# Mutating an antibody Fv against an EthD family reductase

The target was an EthD family reductase from Actinomycetes: MSKHVLLVFTDPQPGREEEFNAWYDEVHLPDVLGVPGYTAAQRFVARTGLHDEVPEHRYVAVYEIDEEDLPTALSNLREGLARAELSGAMAPALVTYGYTAVADRMTAAEARSVRERNR

The starting Fv, numbered sequentially along each chain, was: VH: EVQLVQSGAEVKKPGASVKVSCKASGYLFLFFSIHWVRQAPGQGLEWIGGIFIGRDKTYYRRKFQGRVTMTADTSTSTVYMELSSLRSEDTAVYYCARNSYWLFGDDGLLGYWGQGTLVTVSS VL: DVQVTQSPSSLSASVGDRVTITCRSSQSLLGENGFTYLSWYLHKPGKAPQLLIYDASKLESGVPDRFSGSGSGTDFTLTISSLQPEDFATYYCLQSLERRLTFGQGTKVEIK

Here is the predicted structure of the unmutated complex.
Amino acid sequence: MSKHVLLVFTDPQPGREEEFNAWYDEVHLPDVLGVPGYTAAQRFVARTGLHDEVPEHRYVAVYEIDEEDLPTALSNLREGLARAELSGAMAPALVTYGYTAVADRMTAAEARSVRERNR
Amino acid sequence: EVQLVQSGAEVKKPGASVKVSCKASGYLFLFFSIHWVRQAPGQGLEWIGGIFIGRDKTYYRRKFQGRVTMTADTSTSTVYMELSSLRSEDTAVYYCARNSYWLFGDDGLLGYWGQGTLVTVSS
Amino acid sequence: DVQVTQSPSSLSASVGDRVTITCRSSQSLLGENGFTYLSWYLHKPGKAPQLLIYDASKLESGVPDRFSGSGSGTDFTLTISSLQPEDFATYYCLQSLERRLTFGQGTKVEIK
């Protein structure tokens, strides 16, 4: 019924970005996706905004969660990562948010159908 | 493998200060908070404050505000709690404790504890 | 600040007894994310406190399943289904909704 996402905003330590990305992509992302309820993930690097504004964090990882409720998913994560490898190449001032879907995912094709019906 | 090792017992006179250390090992020091909790004789557990080392943030119980300072030395992975203007009522066992998980910063779950440090304040 | 109050302050029990301890918060500990910021600790003289229950009802790893937690909002219960000799201790609830944490006053469980 409910779908959730976990958004994890991170930065590498200065001068250690390659090490940070290697650990994140090769170790951390797979570790999280081994946790019950975590079904997919994608990482993104910050780009400048329309007026060359720079986001506060250089990277975000987006995790898709298929669990009945967010507390269960977060408890599973706490248990599943208890022995996981952390990297000193990651800066400690990370930010994590959980969001619950308010509606089903909508595709461009589905949106066109909706717009056509609303005429 | 997470260990918190505290400094030894202290005997102080009223009006003095005490500085208790908590040396951390077995984890990435900057990702967690250290909290301080005390128990006076015949009393319950009392939270004093906490420090989130990697974010350089401290939070103190209001009754200790102005008397307590918590600091960290990242080169030695050690947290210090200094309590000033000591009174006989400050006689207690002082514990340091680490929060359980890094994911949400300080989750307020005190999963790992030091062995305790007895501080005695007497004339 | 959020306050938590335990009941009873002490109780006497025998090995094998069912023990129930309550904790009441001055405000709801249910976060918007669905977490309940209430945890339970055990403390014996001469030893460090030990985390038993988090999120009101979830058992910490390595804690025996005779311990259970229940409740939501402002009213919480710790239950020991069959008291063992090692369970004679003082039990504390802790609110972590706020950055300034608050322990309950404690419930001492003594041998009858």

Every structure and every effect of a mutation described here was inferred from computational predictions, and none was measured.

Step 1. VH Y101E/VL F35V replaced two aromatic residues of the starting design. VH Tyr101, in CDR-H3, had rested against target Arg78 and Ala82, and VL Phe35, in CDR-L1, against target Pro71 and Leu74. Predicted binding was reduced, so the starting design remained the current lead. The variant could not be placed reliably on the target, and this pair alone did not show which mutation was responsible.

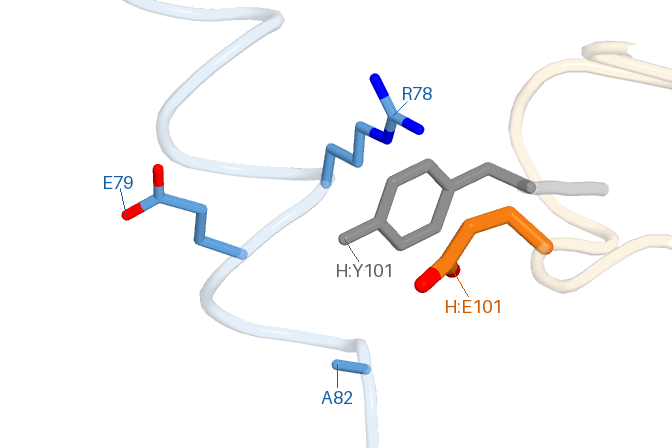
VH Y101E is shown near target Arg78, Glu79 and Ala82, with the old side chain in gray, the new one in orange and target residues in blue. Here and below, any dashes link polar atoms that lie close in one sampled model; the text counts only contacts that most of the models share.

Step 2. VH F31V shortened a CDR-H1 side chain that lay against Met90, Ala91, Pro92 and Leu94 in a target loop. The mutation reduced predicted binding and was dropped. No dependable bound structure emerged, so the new contacts were unknown. Valine is hydrophobic but short and branched, and it probably could not cover the surface that the ring had covered.

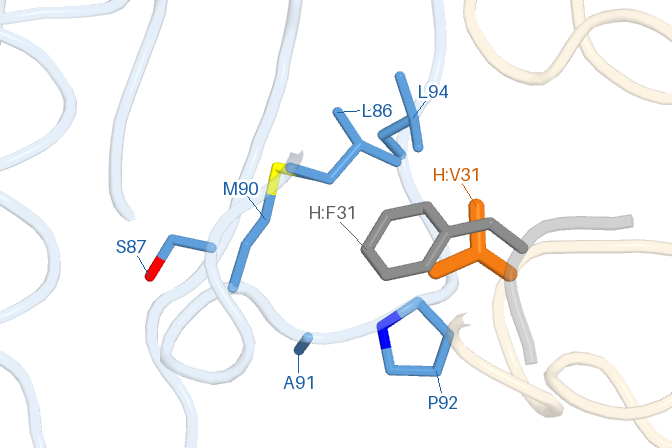
VH F31V is shown beside the target loop containing Met90, Ala91, Pro92 and Leu94.

Step 3. VH F104L changed a CDR-H3 residue that touched target Leu6, Leu74 and Thr96. Predicted binding was essentially unchanged, and the current lead kept phenylalanine. Leucine still reached target Leu74 and Thr96 but not Leu6, while VL Tyr54 gained a hydrogen bond to target Glu79. A smaller nonpolar side chain apparently did much the same job as the ring.

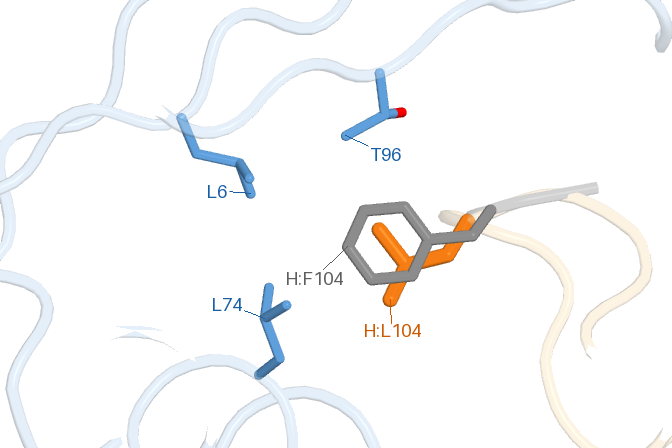
VH F104L appears with target Leu6, Leu74 and Thr96.

Step 4. VL F35V, now on its own, removed the ring that met Pro71 and Leu74 on a target helix. Predicted binding improved, and this variant became the current lead. Valine made no consistent target contact, so new packing did not explain the gain, although the bulkier ring may have hindered the fit. The result also pointed to VH Y101E as the likely cause of the loss in step 1.

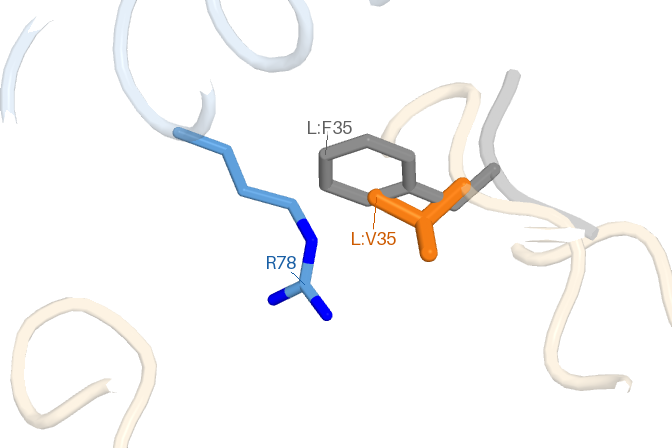
VL F35V is shown with target Arg78, with the old binder superimposed on the new pose.

Step 5. VH Y101F/VL N33M made two positions less polar. In the current lead, VH Tyr101 lay against target Arg78, and VL Asn33, in CDR-L1, only grazed target Pro71. Together the mutations greatly improved predicted binding, and both were carried forward. VH Phe101 contacted target Leu77, Arg78 and Leu81, while VL Met33 reached target Leu70, Leu74 and Gly98. Burying a hydroxyl or amide without a partner is costly, so nonpolar side chains plausibly suited these leucine-rich surfaces. This step alone could not divide the credit.

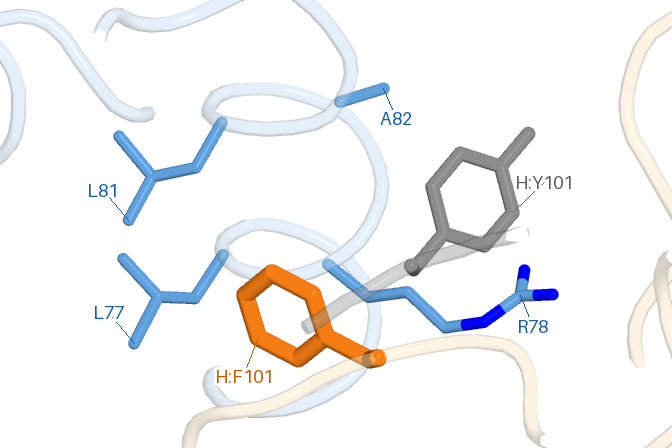
VH Y101F is seen among target Leu77, Arg78, Leu81 and Ala82.

Step 6. VL Y54L altered a framework tyrosine that hydrogen-bonded to target Ser75 and Glu79 and leaned on target Arg78. With leucine there, predicted binding was reduced, so tyrosine stayed. Leucine kept the Arg78 contact but could form neither hydrogen bond, and VL Val35 lost a contact it had by then made with target Pro71. This polar part of the helix seemed to favor a residue able both to pack and to hydrogen-bond.

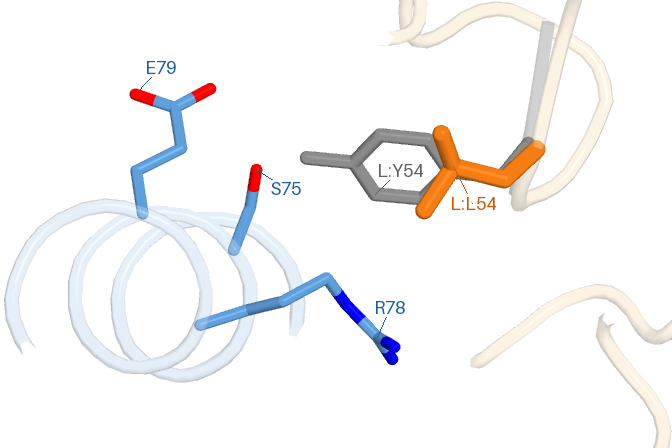
VL Y54L is shown next to target Ser75, Arg78 and Glu79.

Step 7. VL L59I swapped one isomer for another at a CDR-L2 position that only brushed target Glu79. The swap left predicted binding about the same and was not adopted. Isoleucine touched Glu79 just as lightly, and a hydrogen bond appeared between VL Lys58 and target Thr72. The position was probably too peripheral for so mild a change to matter.

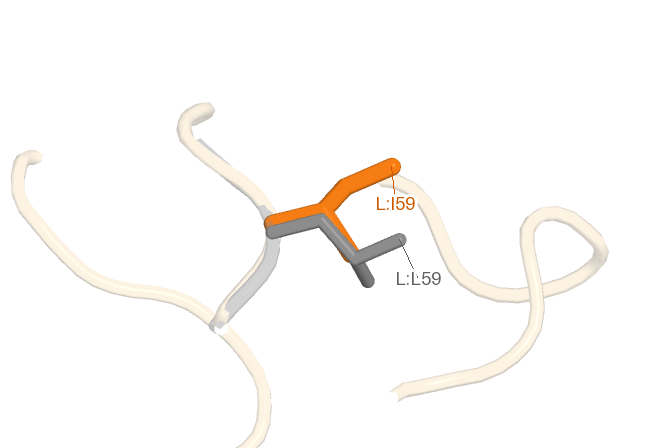
VL L59I is shown with no target residue near enough to draw.

Step 8. VH I53P put proline at a CDR-H2 position where isoleucine had no consistent contact with the target. The result was improved predicted binding, and the mutation joined the current lead. Proline had no consistent contact either, but nearby VH Arg55 gained a hydrogen bond to the backbone of target Pro92. Because proline restricts backbone rotation, it may have held the loop in a shape that presented the arginine better.

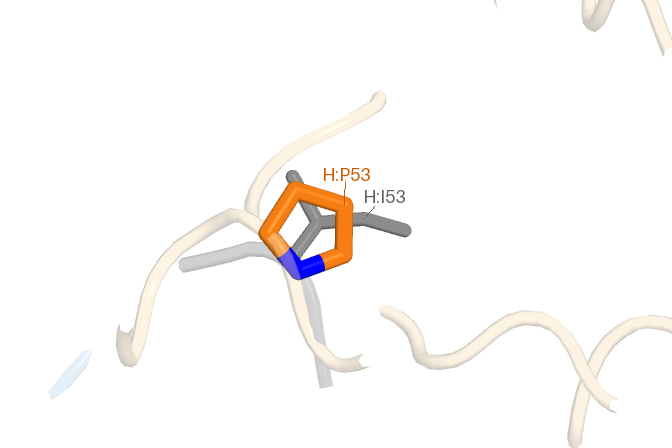
VH I53P is shown in close-up, with no target residue within drawing range.

Step 9. VH R55Y/F101H changed two contact residues. VH Arg55 had hydrogen-bonded to the target backbone at Pro92 and Leu94 and touched Ala93, while VH Phe101 had covered target Leu77, Arg78 and Leu81. Predicted binding was sharply reduced, and neither mutation was kept. VH Tyr55 retained only the Ala93 contact, and VH His101 met only Leu81, hydrogen-bonding to its backbone. VH Phe104 picked up target Arg78, but VH Leu103 lost its contact with target Val8 and its backbone hydrogen bond to target Thr96. Lost hydrogen bonds and poorer nonpolar packing could both have contributed.

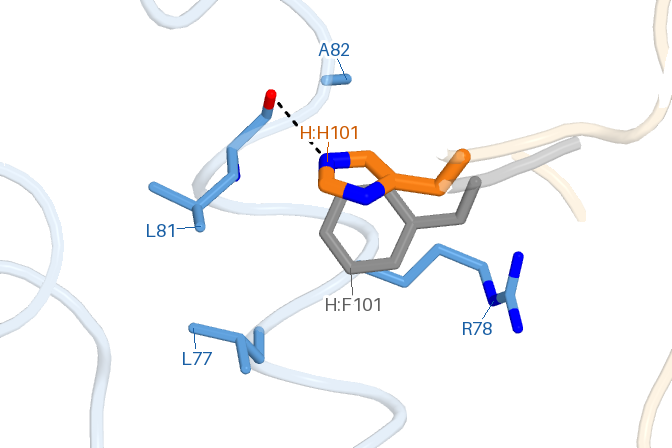
VH F101H appears with target Leu77, Arg78, Leu81 and Ala82.

Step 10. VH F31Y added a hydroxyl to the ring nestled among target Leu86, Met90, Ala91, Pro92 and Leu94. This reduced predicted binding, and phenylalanine was retained. Tyrosine formed hydrogen bonds to the target backbone at Ser87 and Met90 and kept most of the packing, but lost Leu94. Accommodating the hydroxyl may have drawn the ring out of its best position, at a cost the new bonds did not repay.

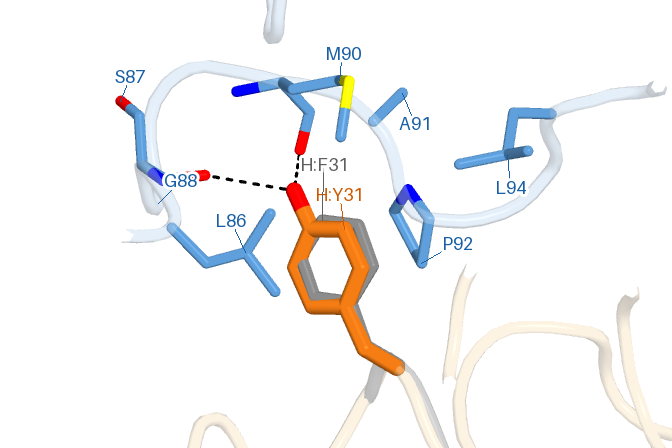
VH F31Y is shown against target loop residues including Leu86, Ser87, Met90, Pro92 and Leu94.

Step 11. VL K58S trimmed a CDR-L2 lysine that rested on target Ser75. Predicted binding was little changed, and the current lead stood. Serine only skimmed Ser75, and contacts lapsed between VH Phe104 and target Leu77 and between VL Val35 and target Pro71. Neither the length nor the charge of the lysine appeared to contribute much.

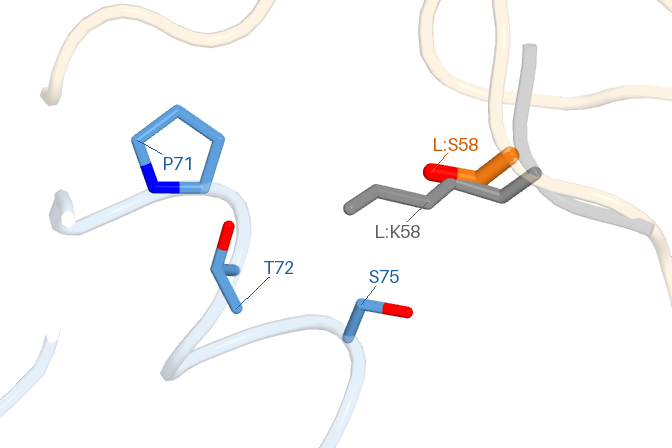
VL K58S is seen near target Pro71, Thr72 and Ser75.

Step 12. VL M33D placed aspartate where methionine had contacted target Leu70, Leu74 and Gly98. Predicted binding was reduced, and the mutation was set aside. Aspartate made only a glancing contact with target Pro71, and VH Arg55 no longer lay against target Ala93. A carboxylate is costly to strip of water, so the charge was probably a poor match for this nonpolar patch.

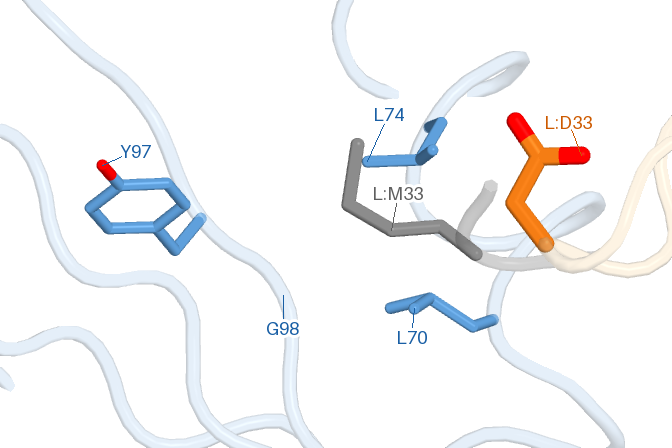
VL M33D is shown with target Leu70, Leu74, Tyr97 and Gly98.

Step 13. VH F31G/R55Y changed two residues facing the same target loop. VH Phe31 had touched its Leu86, Met90, Ala91, Pro92 and Leu94, while VH Arg55 had met Ala93 and bonded to the backbone of Pro92 and Leu94. A large reduction in predicted binding followed, and the pair was discarded. VH Gly31 scarcely reached Leu86 and Pro92. VH Tyr55 lay on Pro92 and Ala93 and kept a hydrogen bond only to the Leu94 backbone, while VH Leu28 gained target Gly88. A penalty for removing the phenylalanine ring would agree with step 2, but the two effects were not separated.

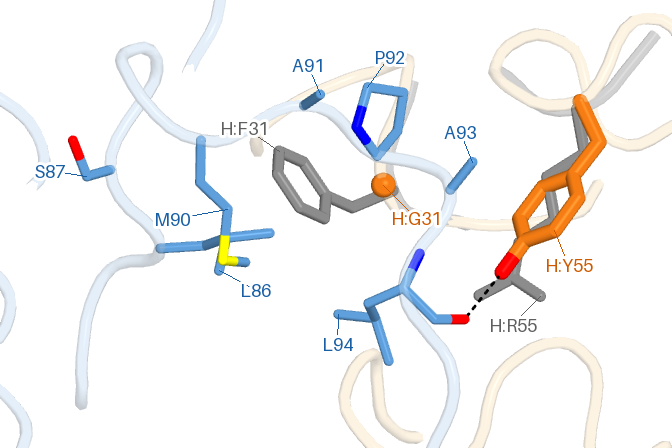
VH F31G/R55Y is shown along target Leu86, Ser87 and Met90 through Leu94.

Step 14. VH G54I added a side chain to a CDR-H2 glycine that lightly touched target Pro92. The variant showed reduced predicted binding, so glycine stayed. Isoleucine settled against target Pro92 and Ala93, and VH Leu28 and Leu103 gained packing on target Gly88 and Thr96, respectively. However, VH Arg55 lost its hydrogen bonds to the target backbone and its Ala93 contact. The added bulk probably displaced a neighbor whose interactions were worth more.

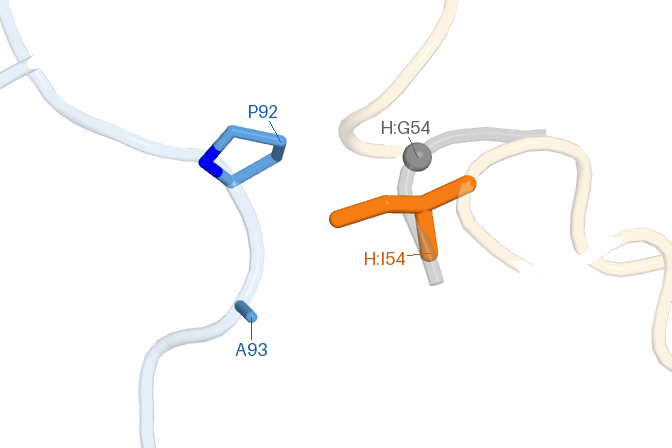
VH G54I appears beside target Pro92 and Ala93.

Step 15. VL M33N restored the starting asparagine in place of the methionine lying on target Leu70, Leu74 and Gly98. Predicted binding was nearly unchanged, and the current lead kept methionine. Asparagine made only faint contact with target Leu70, Pro71 and Leu74, so the methionine's packing seemed dispensable. This suggested that VH Y101F had supplied most of the gain in step 5, and that charge, more than lost packing, lay behind step 12.

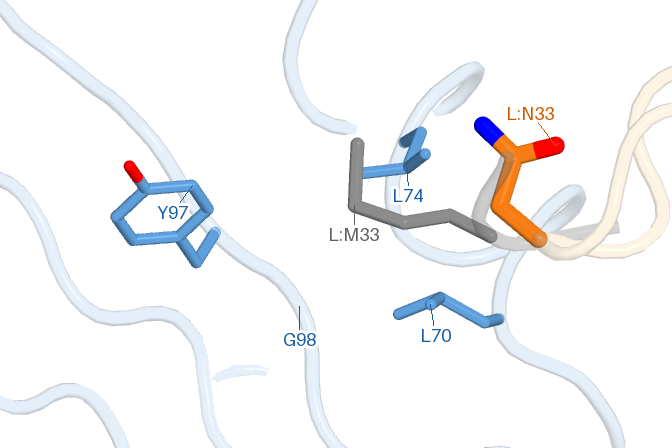
VL M33N is seen near target Leu70, Leu74, Tyr97 and Gly98.

Step 16. VH G54W/W102N added a tryptophan to CDR-H2 and removed one from CDR-H3. VH Gly54 had just reached target Pro92, whereas VH Trp102 had sat among target His28, Leu86, Met90 and Leu94. The pair reduced predicted binding and was not kept. The binder shifted on the target, with VH Trp54 against Pro92. VH Asn102 touched target Ala82 and Leu86 and hydrogen-bonded to the target backbone at Leu81, Ala82 and Ala84. VH Leu28 and Phe101 gained contacts, but VH Phe31 lost target Ala91 and Leu94, and VH Arg55 lost its bond to target Pro92. The new interactions apparently did not make up for the disturbed hold on the loop, though either mutation could have been responsible.

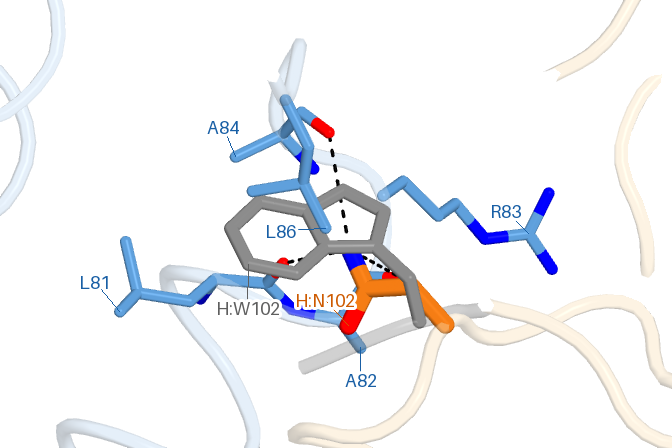
VH W102N is shown with target Leu81 through Ala84 and Leu86, with the old binder superimposed on the new pose.

The best design overall came from step 8 and carried VH I53P/Y101F and VL N33M/F35V. Its predicted binding was greatly improved over the start, and its interface was modelled with confidence.

Its sequence was: VH: EVQLVQSGAEVKKPGASVKVSCKASGYLFLFFSIHWVRQAPGQGLEWIGGIFPGRDKTYYRRKFQGRVTMTADTSTSTVYMELSSLRSEDTAVYYCARNSFWLFGDDGLLGYWGQGTLVTVSS VL: DVQVTQSPSSLSASVGDRVTITCRSSQSLLGEMGVTYLSWYLHKPGKAPQLLIYDASKLESGVPDRFSGSGSGTDFTLTISSLQPEDFATYYCLQSLERRLTFGQGTKVEIK

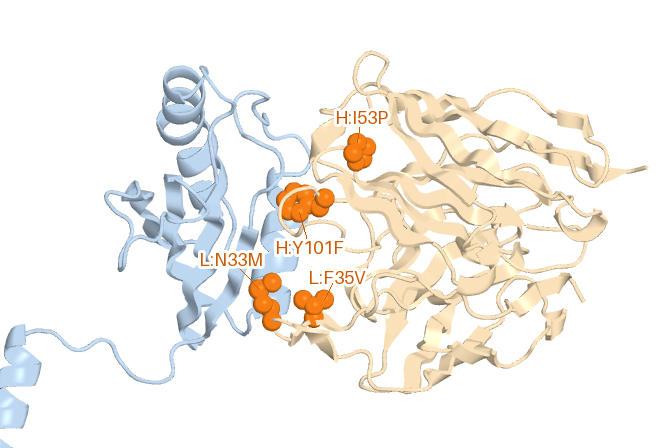
The whole final complex is shown with the target in pale blue, the binder in pale orange and the side chains that differ from the start as orange spheres.

For this target, the predictions favored nonpolar rings at two sites: VH Phe31 against the target loop from Leu86 to Leu94, and VH Phe101 against target Leu77, Arg78 and Leu81. Phenylalanine outperformed tyrosine at the first site and probably at the second. VH Trp102 and Leu103 extended this hydrophobic surface, although neither was tested alone, and VH position 104 accepted leucine or phenylalanine.

Around that core, the favored design used polar side chains with specific partners. VL Tyr54 hydrogen-bonded to target Ser75, while VH Ser100 and VL Glu60, both untested, engaged target Arg78. VH Arg55 bonded to the target loop's backbone, apparently helped by proline at VH 53 and glycine at VH 54. Valine was preferred to phenylalanine at VL 35, either neutral residue served at VL 33, and VL 58 and 59 tolerated the changes tried. The predictions argued against shrinking VH 31, adding bulk at VH 54, losing the hydrogen bonds of VL Tyr54, and placing a negative charge at VL 33 or, most likely, at VH 101.